The target is a glycoside hydrolase family 19 protein.

Target sequence: MKRRSKVTSEQLLALGIDAKWLEPLEETFAKYDISTPQRQACFIGQCAHESGNFKTLQENLNYSAEGLMKTWPSRFPTKELADQYARQPAKIAGKVYNGRLGNTSEEEASKFLGRGLIQLTGKENYEHCGSSLGVDLVGNPDWLLDPKYAALSAGWFWNKKGLNSLADASDIETMTKRINGGLHGLDDRKAKIAKALSVLG

Starting nanobody, numbered sequentially along the chain: QVQLQESGGGLVQAGGSLRLSCAASGNISSIKLMGWYRQAPGKEREFVAAITRRGFIIYADSVKGRFTISRDNAKNTVYLQMNSLKPEDTAVYYCASNAGDYWGQGTQVTVSS

The predicted pose of the binder on its target:
Amino acid sequence: MKRRSKVTSEQLLALGIDAKWLEPLEETFAKYDISTPQRQACFIGQCAHESGNFKTLQENLNYSAEGLMKTWPSRFPTKELADQYARQPAKIAGKVYNGRLGNTSEEEASKFLGRGLIQLTGKENYEHCGSSLGVDLVGNPDWLLDPKYAALSAGWFWNKKGLNSLADASDIETMTKRINGGLHGLDDRKAKIAKALSVLG
Amino acid sequence: QVQLQESGGGLVQAGGSLRLSCAASGNISSIKLMGWYRQAPGKEREFVAAITRRGFIIYADSVKGRFTISRDNAKNTVYLQMNSLKPEDTAVYYCASNAGDYWGQGTQVTVSS
């Protein structure tokens, strides 16, 4: 039987992560076989990138009209339209995510914005993650702001995307593509993984 | 305490190669990660590459495919093979343990056009 490496409160503190994350992370590591220092460092580094070092568990969609047009030009093609949504996170989530990720209306899409350590987004993901964890995340989306479910949902996503094997292969680039569909923030993710390896490794 | 000694820097023409070495001494058992950072004049120190004892390797995007990090555990030495060098690679290169717990003195790499 393989032994799972255990993370300590002292190690989390050295990484700038609040000790309240110890139990959620250990539960997640046990459930999804994130068992070696290498797998754990990759998981923690990616989550740190996605969550602002474990401090931001809900996406902030407080964009200006200019920011909306730059970020989603097909959804906000004119200044008049962007002005109608500017600085209104729920309305922005509705507009941006409607018709994607299992959302079928702007109202529905506004409920399932990114939450948790890996920013789980969309009704389909909430439903599948909830079913896998045995909890009703569609009916209780804010549960993903609790550290337990913030970590478990990230573990669920990690497992679904097959990221353990990529961690074993040191393939941070492919791992990042599977997490966000591209290479956004790749240098920061690498830096955070390197820091996690220096502590856990 | 850990001491790190870099060597191998120098002047090279663009397209050329250099190999940097970093020998570690002192409390070797405390070292989980060895790596390279660089600092060009007027810029902040930036990450280049790192390697763990088990061989987990990370490269910055700007050097991937051109630089190769490796280690010799018997000599407690980490190497950075730098190929296809560009003038933008000109910097002082620093060896670091554990992402900055201890630093070497730095070695100058200058790439002329």
């Amino acid at each position: 039987m393989k032994r799972r490496s255990k993370v300590t409160s002292e190690q989390l503190l050295a990484l700038g992560i609040d000790a309240k994350w110890l139990e959620p992370l250990e539960e997640t590591f046990a459930k999804y076989d994130i068992s070696t220092p290498q797998r754990q460092a990759c998981f923690i580094g990616q989550c740190a990138h996605e969550s602002g070092n474990f401090k931001t568990l809900q996406e902030n969609l407080n964009y200006s009209a200019e920011g909306l047009m730059k970020t989603w030009p097909s959804r906000f093609p004119t200044k008049e339209l962007a002005d109608q949504y500017a600085r209104q996170p729920a309305k922005i989530a509705g507009k941006v995510y409607n018709g994607r990720l299992g959302n079928t209306s702007e109202e529905e899409a506004s409920k399932f914005l990114g939450r948790g350590l890996i920013q789980l987004t969309g009704k389909e993901n909430y439903e599948h993650c909830g079913s896998s964890l045995g909890v009703d995340l569609v009916g209780n989306p804010d549960w993903l702001l609790d550290p337990k479910y913030a970590a478990l949902s990230a573990g669920w996503f990690w497992n679904k995307k097959g990221l353990n094997s990529l961690a074993d292969a040191s393939d941070i680039e492919t791992m990042t593509k599977r997490i966000n569909g591209g290479l956004h923030g790749l240098d920061d993710r690498k830096a955070k993984i390197a820091k996690a390896l220096s502590v856990l490794g | 305490q850990v001491q790190l000694q870099e060597s191998g820097g120098g002047l090279v023409q663009a397209g050329g190669s250099l190999r940097l070495s970093c020998a570690a001494s002192g409390n070797i058992s405390s070292i989980k990660l060895m790596g390279w950072y660089r600092q060009a004049p007027g810029k902040e120190r930036e990450f280049v590459a790192a390697i763990t004892r088990r061989g987990f390797i990370i490269y910055a995007d700007s050097v991937k495919g051109r630089f190769t990090i490796s280690r010799d555990n018997a000599k407690n030495t980490v190497y950075l093979q730098m190929n296809s060098l560009k003038p933008e690679d000109t910097a002082v290169y620093y060896c670091a343990s554990n992402a900055g717990d201890y630093w070497g003195q730095g070695t100058q790499v200058t790439v002329s056009s």

The structures here are computed, and every verdict on binding is a prediction drawn from a modeled interface, not a measurement.

The first trial changes the binder's CDR2 with Gly55Asp. According to the prediction, this makes the binder worse at holding the target. Glycine has no lasting contact, and aspartate only grazes target Ser170. The contacts explain little, though the loop may need glycine's flexibility. The starting design remains the parent sequence, the one each trial is built on and compared with.

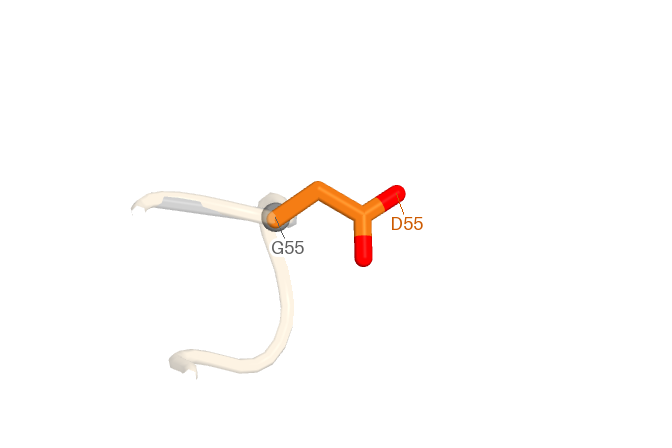
Gly55Asp, with no target residue near enough to draw; close-ups show the old side chain in gray, the new one in orange and target residues in blue. Dashes in these pictures mark polar contacts in a single prediction; the text follows the consensus of the predictions, so the two can differ.

With Thr52Phe in CDR2 and Asn98His in CDR3, the binder is predicted to underperform the parent sequence badly. Thr52 rests against target Leu197 and Asn98 against target Ser198, but the variant cannot be placed reliably on the target. Two rings may be too bulky so close to this helix, although either change alone could be responsible.

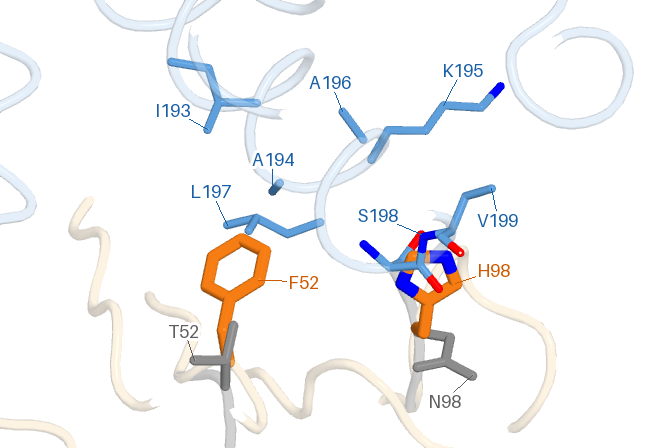
Thr52Phe and Asn98His, laid onto the parent's pose beside target residues Ile193 to Val199.

For the CDR2 variant Ile58Tyr, the modeled interface binds far worse. Isoleucine nestles among target Ile172, Lys190, Ile193 and Ala194, a largely greasy surface if we include the stem of the lysine. Tyrosine yields no dependable model of the complex, plausibly because its long, polar-tipped ring does not fit there.

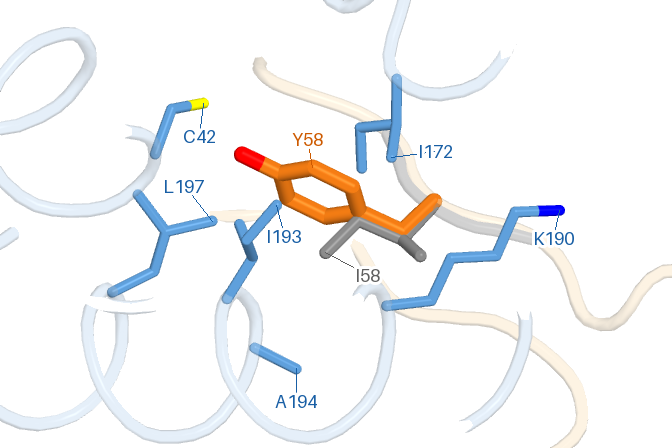
Ile58Tyr, laid onto the parent's pose near target Ile172, Lys190, Ile193 and Ala194.

The predicted effect of Thr52Ser on binding is favorable. Serine keeps threonine's contact with target Leu197, and the binder's Leu33 now reaches that leucine too. Removing a methyl group may let the two surfaces settle closer together. Ser52 joins the parent sequence.

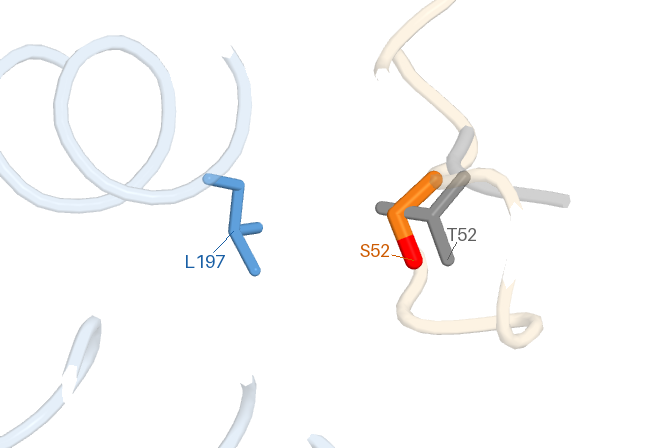
Thr52Ser next to target Leu197.

In the variant combining Lys32Arg in CDR1 with Ile57His in CDR2, the computed interaction is strengthened. Lysine lies against target Ser198 and Gly201 and hydrogen-bonds to the backbone of Val199. Arginine, with more hydrogen-bond donors, keeps these contacts, bonds to the Ser198 backbone as well and leans on Val199. His57 retains isoleucine's backbone hydrogen bond to target Ser170 and also packs against it. We cannot divide the credit, and both changes are carried forward.

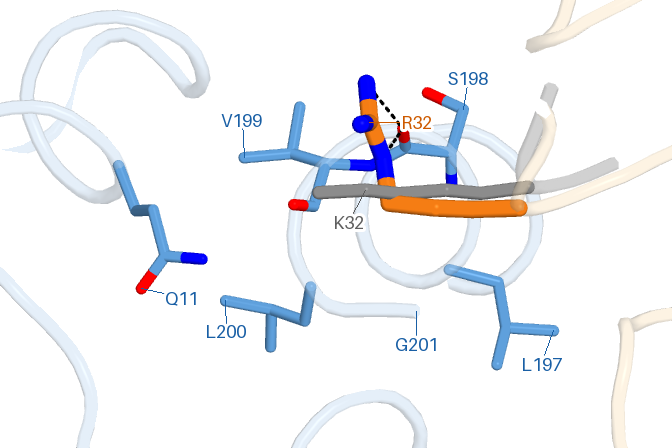
Lys32Arg beside target residues Leu197 to Gly201.

With Arg32Ile and the CDR2 change Arg53Ser in place, the target is predicted to be engaged far worse than by the parent sequence. No trustworthy binding arrangement emerges. Isoleucine cannot supply arginine's side-chain hydrogen bonds to target Ser198 and Val199, whereas Arg53 has no persistent contact to lose. That makes position 32 the likelier cause, without proving it.

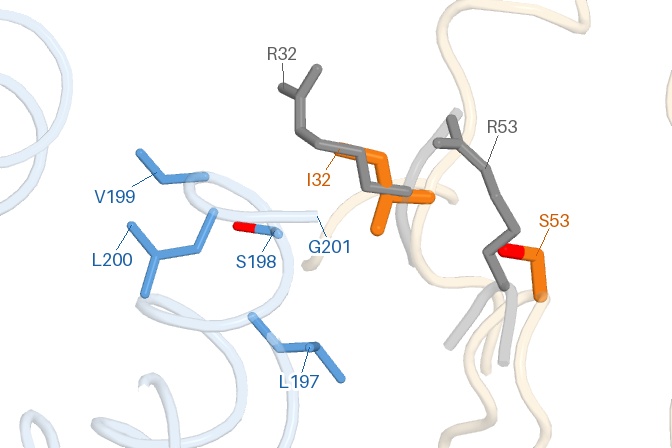
Arg32Ile and Arg53Ser, with target residues Leu197 to Gly201.

According to the prediction, Leu33Val in CDR1 makes the binder much worse at holding the target. Leucine spans target Ala194, Leu197 and Ser198 along one helix face, and with valine the placement of the binder becomes uncertain. Valine is also hydrophobic, but it is shorter and branches nearer the backbone, so it probably cannot cover that face.

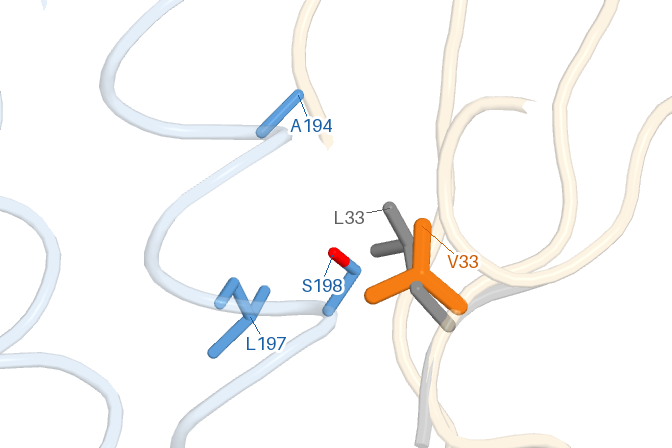
Leu33Val facing target Ala194, Leu197 and Ser198.

With Leu33Met in place, the binder falls far below the parent sequence in predicted binding. Methionine still meets target Leu197 and Ser198 but misses Ala194, and the binder's Ile58 loses its hold on target Ile193. Length and hydrophobicity are apparently not enough: leucine's forked shape seems to matter.

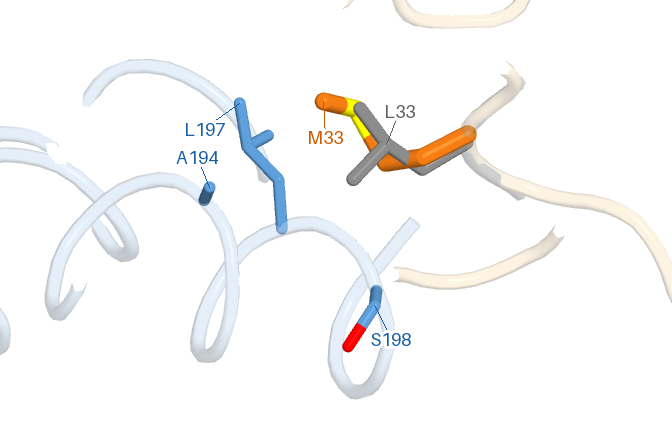
Leu33Met facing target Ala194, Leu197 and Ser198.

For the CDR3 variant Ala99Asn, the interface is predicted to bind better. Alanine just brushes target Ser198, while the longer asparagine also skims Ala194 and Lys195. A small polar group may suit this edge of the interface, but such light contacts explain the gain only in part. The parent sequence takes on Asn99.

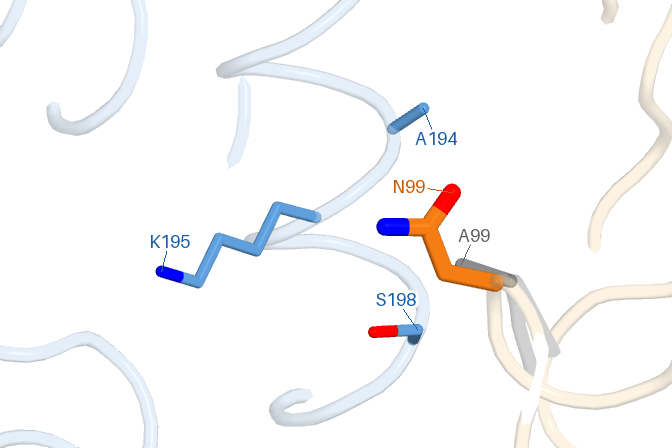
Ala99Asn near target Ala194, Lys195 and Ser198.

The computed effect of Asn98Gln together with Asn99Ser is strongly detrimental. Both asparagines touch the target helix lightly, and neither replacement keeps a stable contact. The binder's Ile58 also loses target Ile193. The disturbance thus seems to extend beyond CDR3, though we cannot assign it to one change.

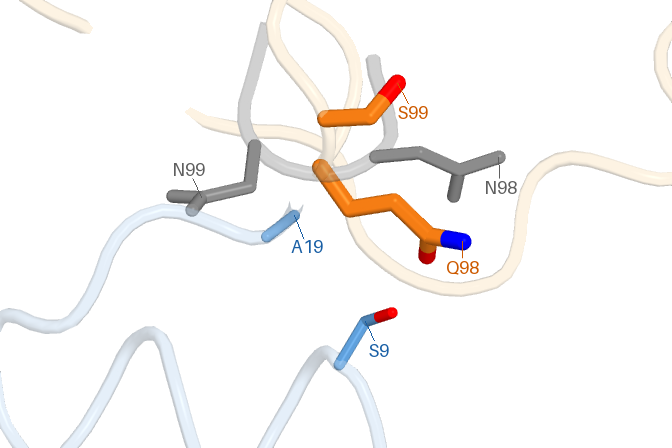
Asn98Gln and Asn99Ser, with the parent laid onto the new pose and target Ser9 and Ala19 drawn.

In the variant with Tyr59Glu in CDR2 and Asn99Gln, the predicted interaction is greatly weakened. Yet Glu59 preserves the backbone hydrogen bond to target Lys190, and Gln99 packs against target Ala194 and Lys195 and bonds to the latter's backbone. The binder's framework residue Asp61 gains a salt bridge to Lys190 but also approaches the like-charged target Asp187. These contacts do not account for the loss, a reminder that a richer-looking interface need not be a better one.

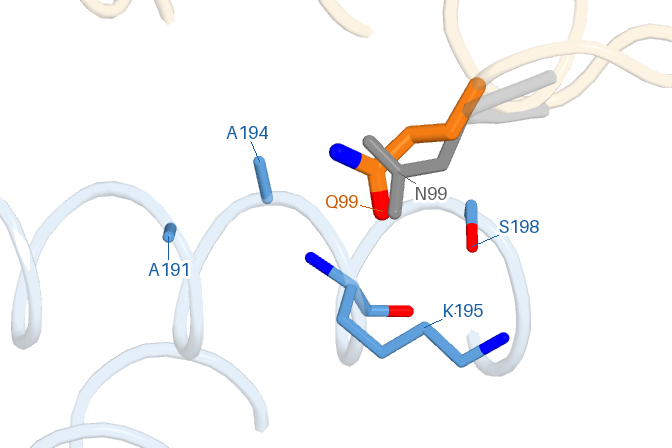
Asn99Gln near target Ala191, Ala194, Lys195 and Ser198.

With Asn99Val in place, the model has the target engaged about as well as by the parent sequence. Valine trades asparagine's glancing contacts for firmer packing on target Ala194, and the binder's Asn98 settles against target Ser198. Position 99 therefore does not seem to require a polar group. Asp61 makes the same new charge contacts as in the previous trial, so they are unlikely to explain that loss alone. Asn99 stays.

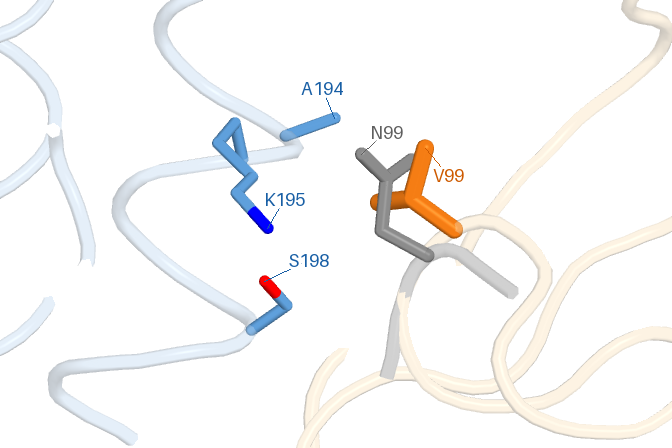
Asn99Val near target Ala194, Lys195 and Ser198.

According to the prediction, the reversal Ser52Thr makes the binder worse at holding the target. Serine by now only grazes target Leu197 and Gly201. Threonine presses more firmly on Leu197, but the binder's Arg54 loses its contact with target Pro37. As in the earlier comparison, the extra methyl group seems to hinder the seating of neighboring residues.

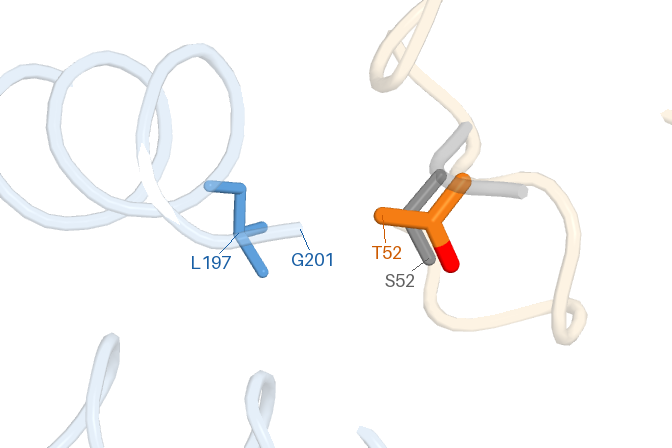
Ser52Thr beside target Leu197 and Gly201.

With the CDR2 pair Arg54Lys and Ile58Val, the binder is expected to underperform the parent sequence by a wide margin. Arg54 lies on target Pro37 and Ile58 against target Ile172, Lys190, Ile193 and Ala194, whereas the variant has no convincing docked position. Both changes look conservative, but each trims a packing side chain, and either could be the cause.

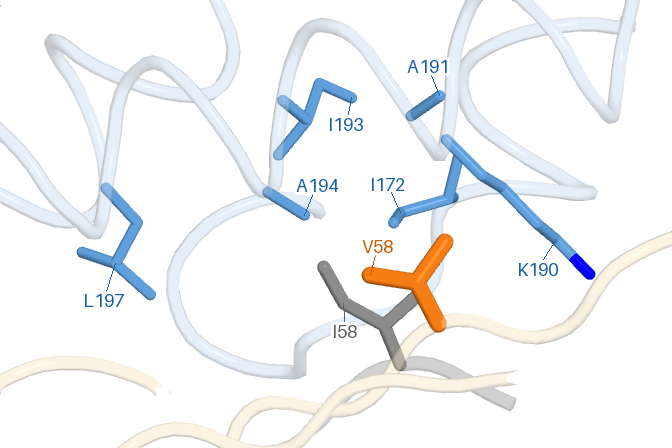
Ile58Val among target Ile172, Lys190, Ile193 and Ala194.

For the Ser52Pro variant, the computed interface binds far worse. Serine's light contacts with target Leu197 and Gly201 give way to a complex that cannot be modeled with confidence. Proline is compact, but it restricts the backbone and removes an amide hydrogen, which may distort CDR2.

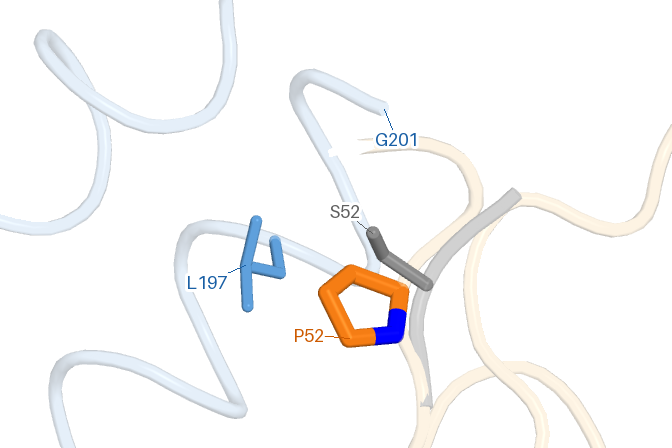
Ser52Pro, laid onto the parent's pose beside target Leu197 and Gly201.

The predicted effect of Phe56Leu in CDR2 is severely detrimental. Phenylalanine sits in a pocket formed by target Gln38, Cys42, Ala167, Ser170, Ile172, Ile193 and Leu197. With leucine, no reliable binding mode is found. The pocket probably needs the broad, flat ring to bridge its walls.

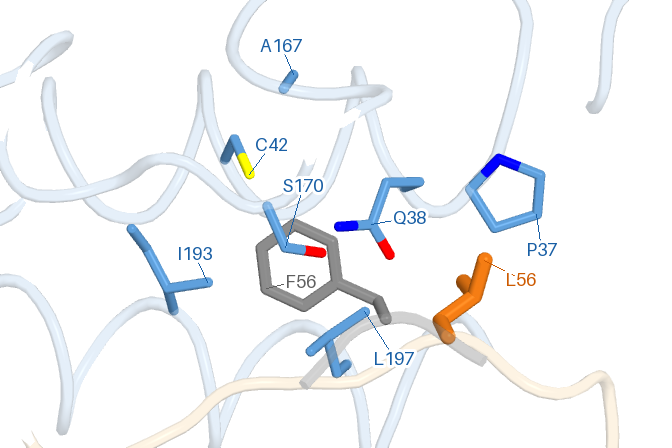
Phe56Leu, with target residues including Gln38, Cys42, Ala167, Ile193 and Leu197.

In the Arg53Lys variant, the modeled interaction is essentially preserved. Arginine only brushes target Gly201, and lysine makes no lasting contact. With so little at stake at the interface, either long, positive side chain appears to serve. The parent sequence keeps Arg53.

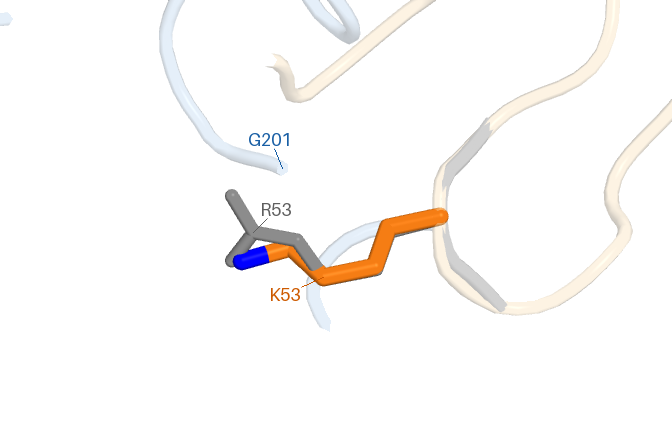
Arg53Lys near target Gly201.

With Leu33Phe and Phe56Thr in place, the target is predicted to be engaged much worse than by the parent sequence. The variant lacks a credible position on the target. A ring may crowd the helix face at target Ala194, Leu197 and Ser198, while threonine probably leaves the Phe56 pocket underfilled. The changes are not separated, but both positions have already proved sensitive alone.

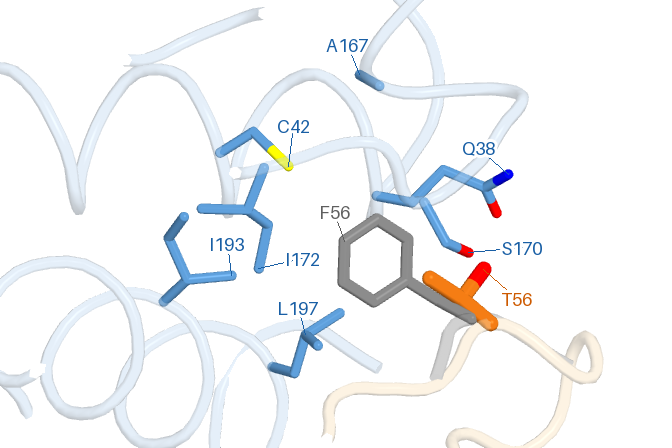
Phe56Thr, laid onto the parent's pose among target residues including Gln38, Cys42, Ile172 and Leu197.

The best design overall carries Lys32Arg, Thr52Ser, Ile57His and Ala99Asn. It is predicted to bind far better than the starting nanobody, and its interface is modeled with confidence.

Final sequence: QVQLQESGGGLVQAGGSLRLSCAASGNISSIRLMGWYRQAPGKEREFVAAISRRGFHIYADSVKGRFTISRDNAKNTVYLQMNSLKPEDTAVYYCASNNGDYWGQGTQVTVSS

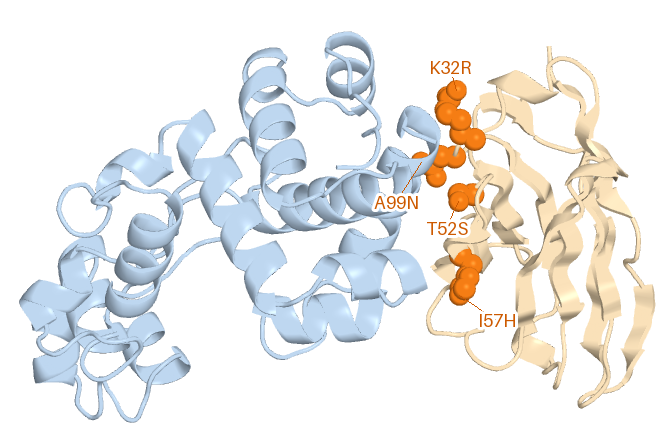
The final complex, with the target in pale blue, the binder in pale orange and side chains that differ from the start as orange spheres.

For this target, the predictions favor a closely fitted hydrophobic core. The binder needs an aromatic ring at Phe56 for the pocket between target Cys42, Ile172 and Leu197, isoleucine at 58 against target Ile193 and its neighbors, and leucine at 33 along target Ala194, Leu197 and Ser198. A small serine at 52 seems to leave room for this core to seat.

Around the core, the favored design uses Arg32 to donate hydrogen bonds to the backbone of target Ser198 and Val199, and His57 to meet target Ser170, though these were only introduced together. The binder's Arg54 rests on target Pro37, the Tyr59 backbone bonds to target Lys190, and framework Lys64 pairs with target Glu173. There is some freedom at binder position 99, where asparagine and valine do about equally well, and at 53, which accepts arginine or lysine.

The predictions argue against aspartate at binder position 55, threonine or proline at 52, and resizing or reshaping the side chains at 33, 56 and 58, even when the replacement is just as hydrophobic.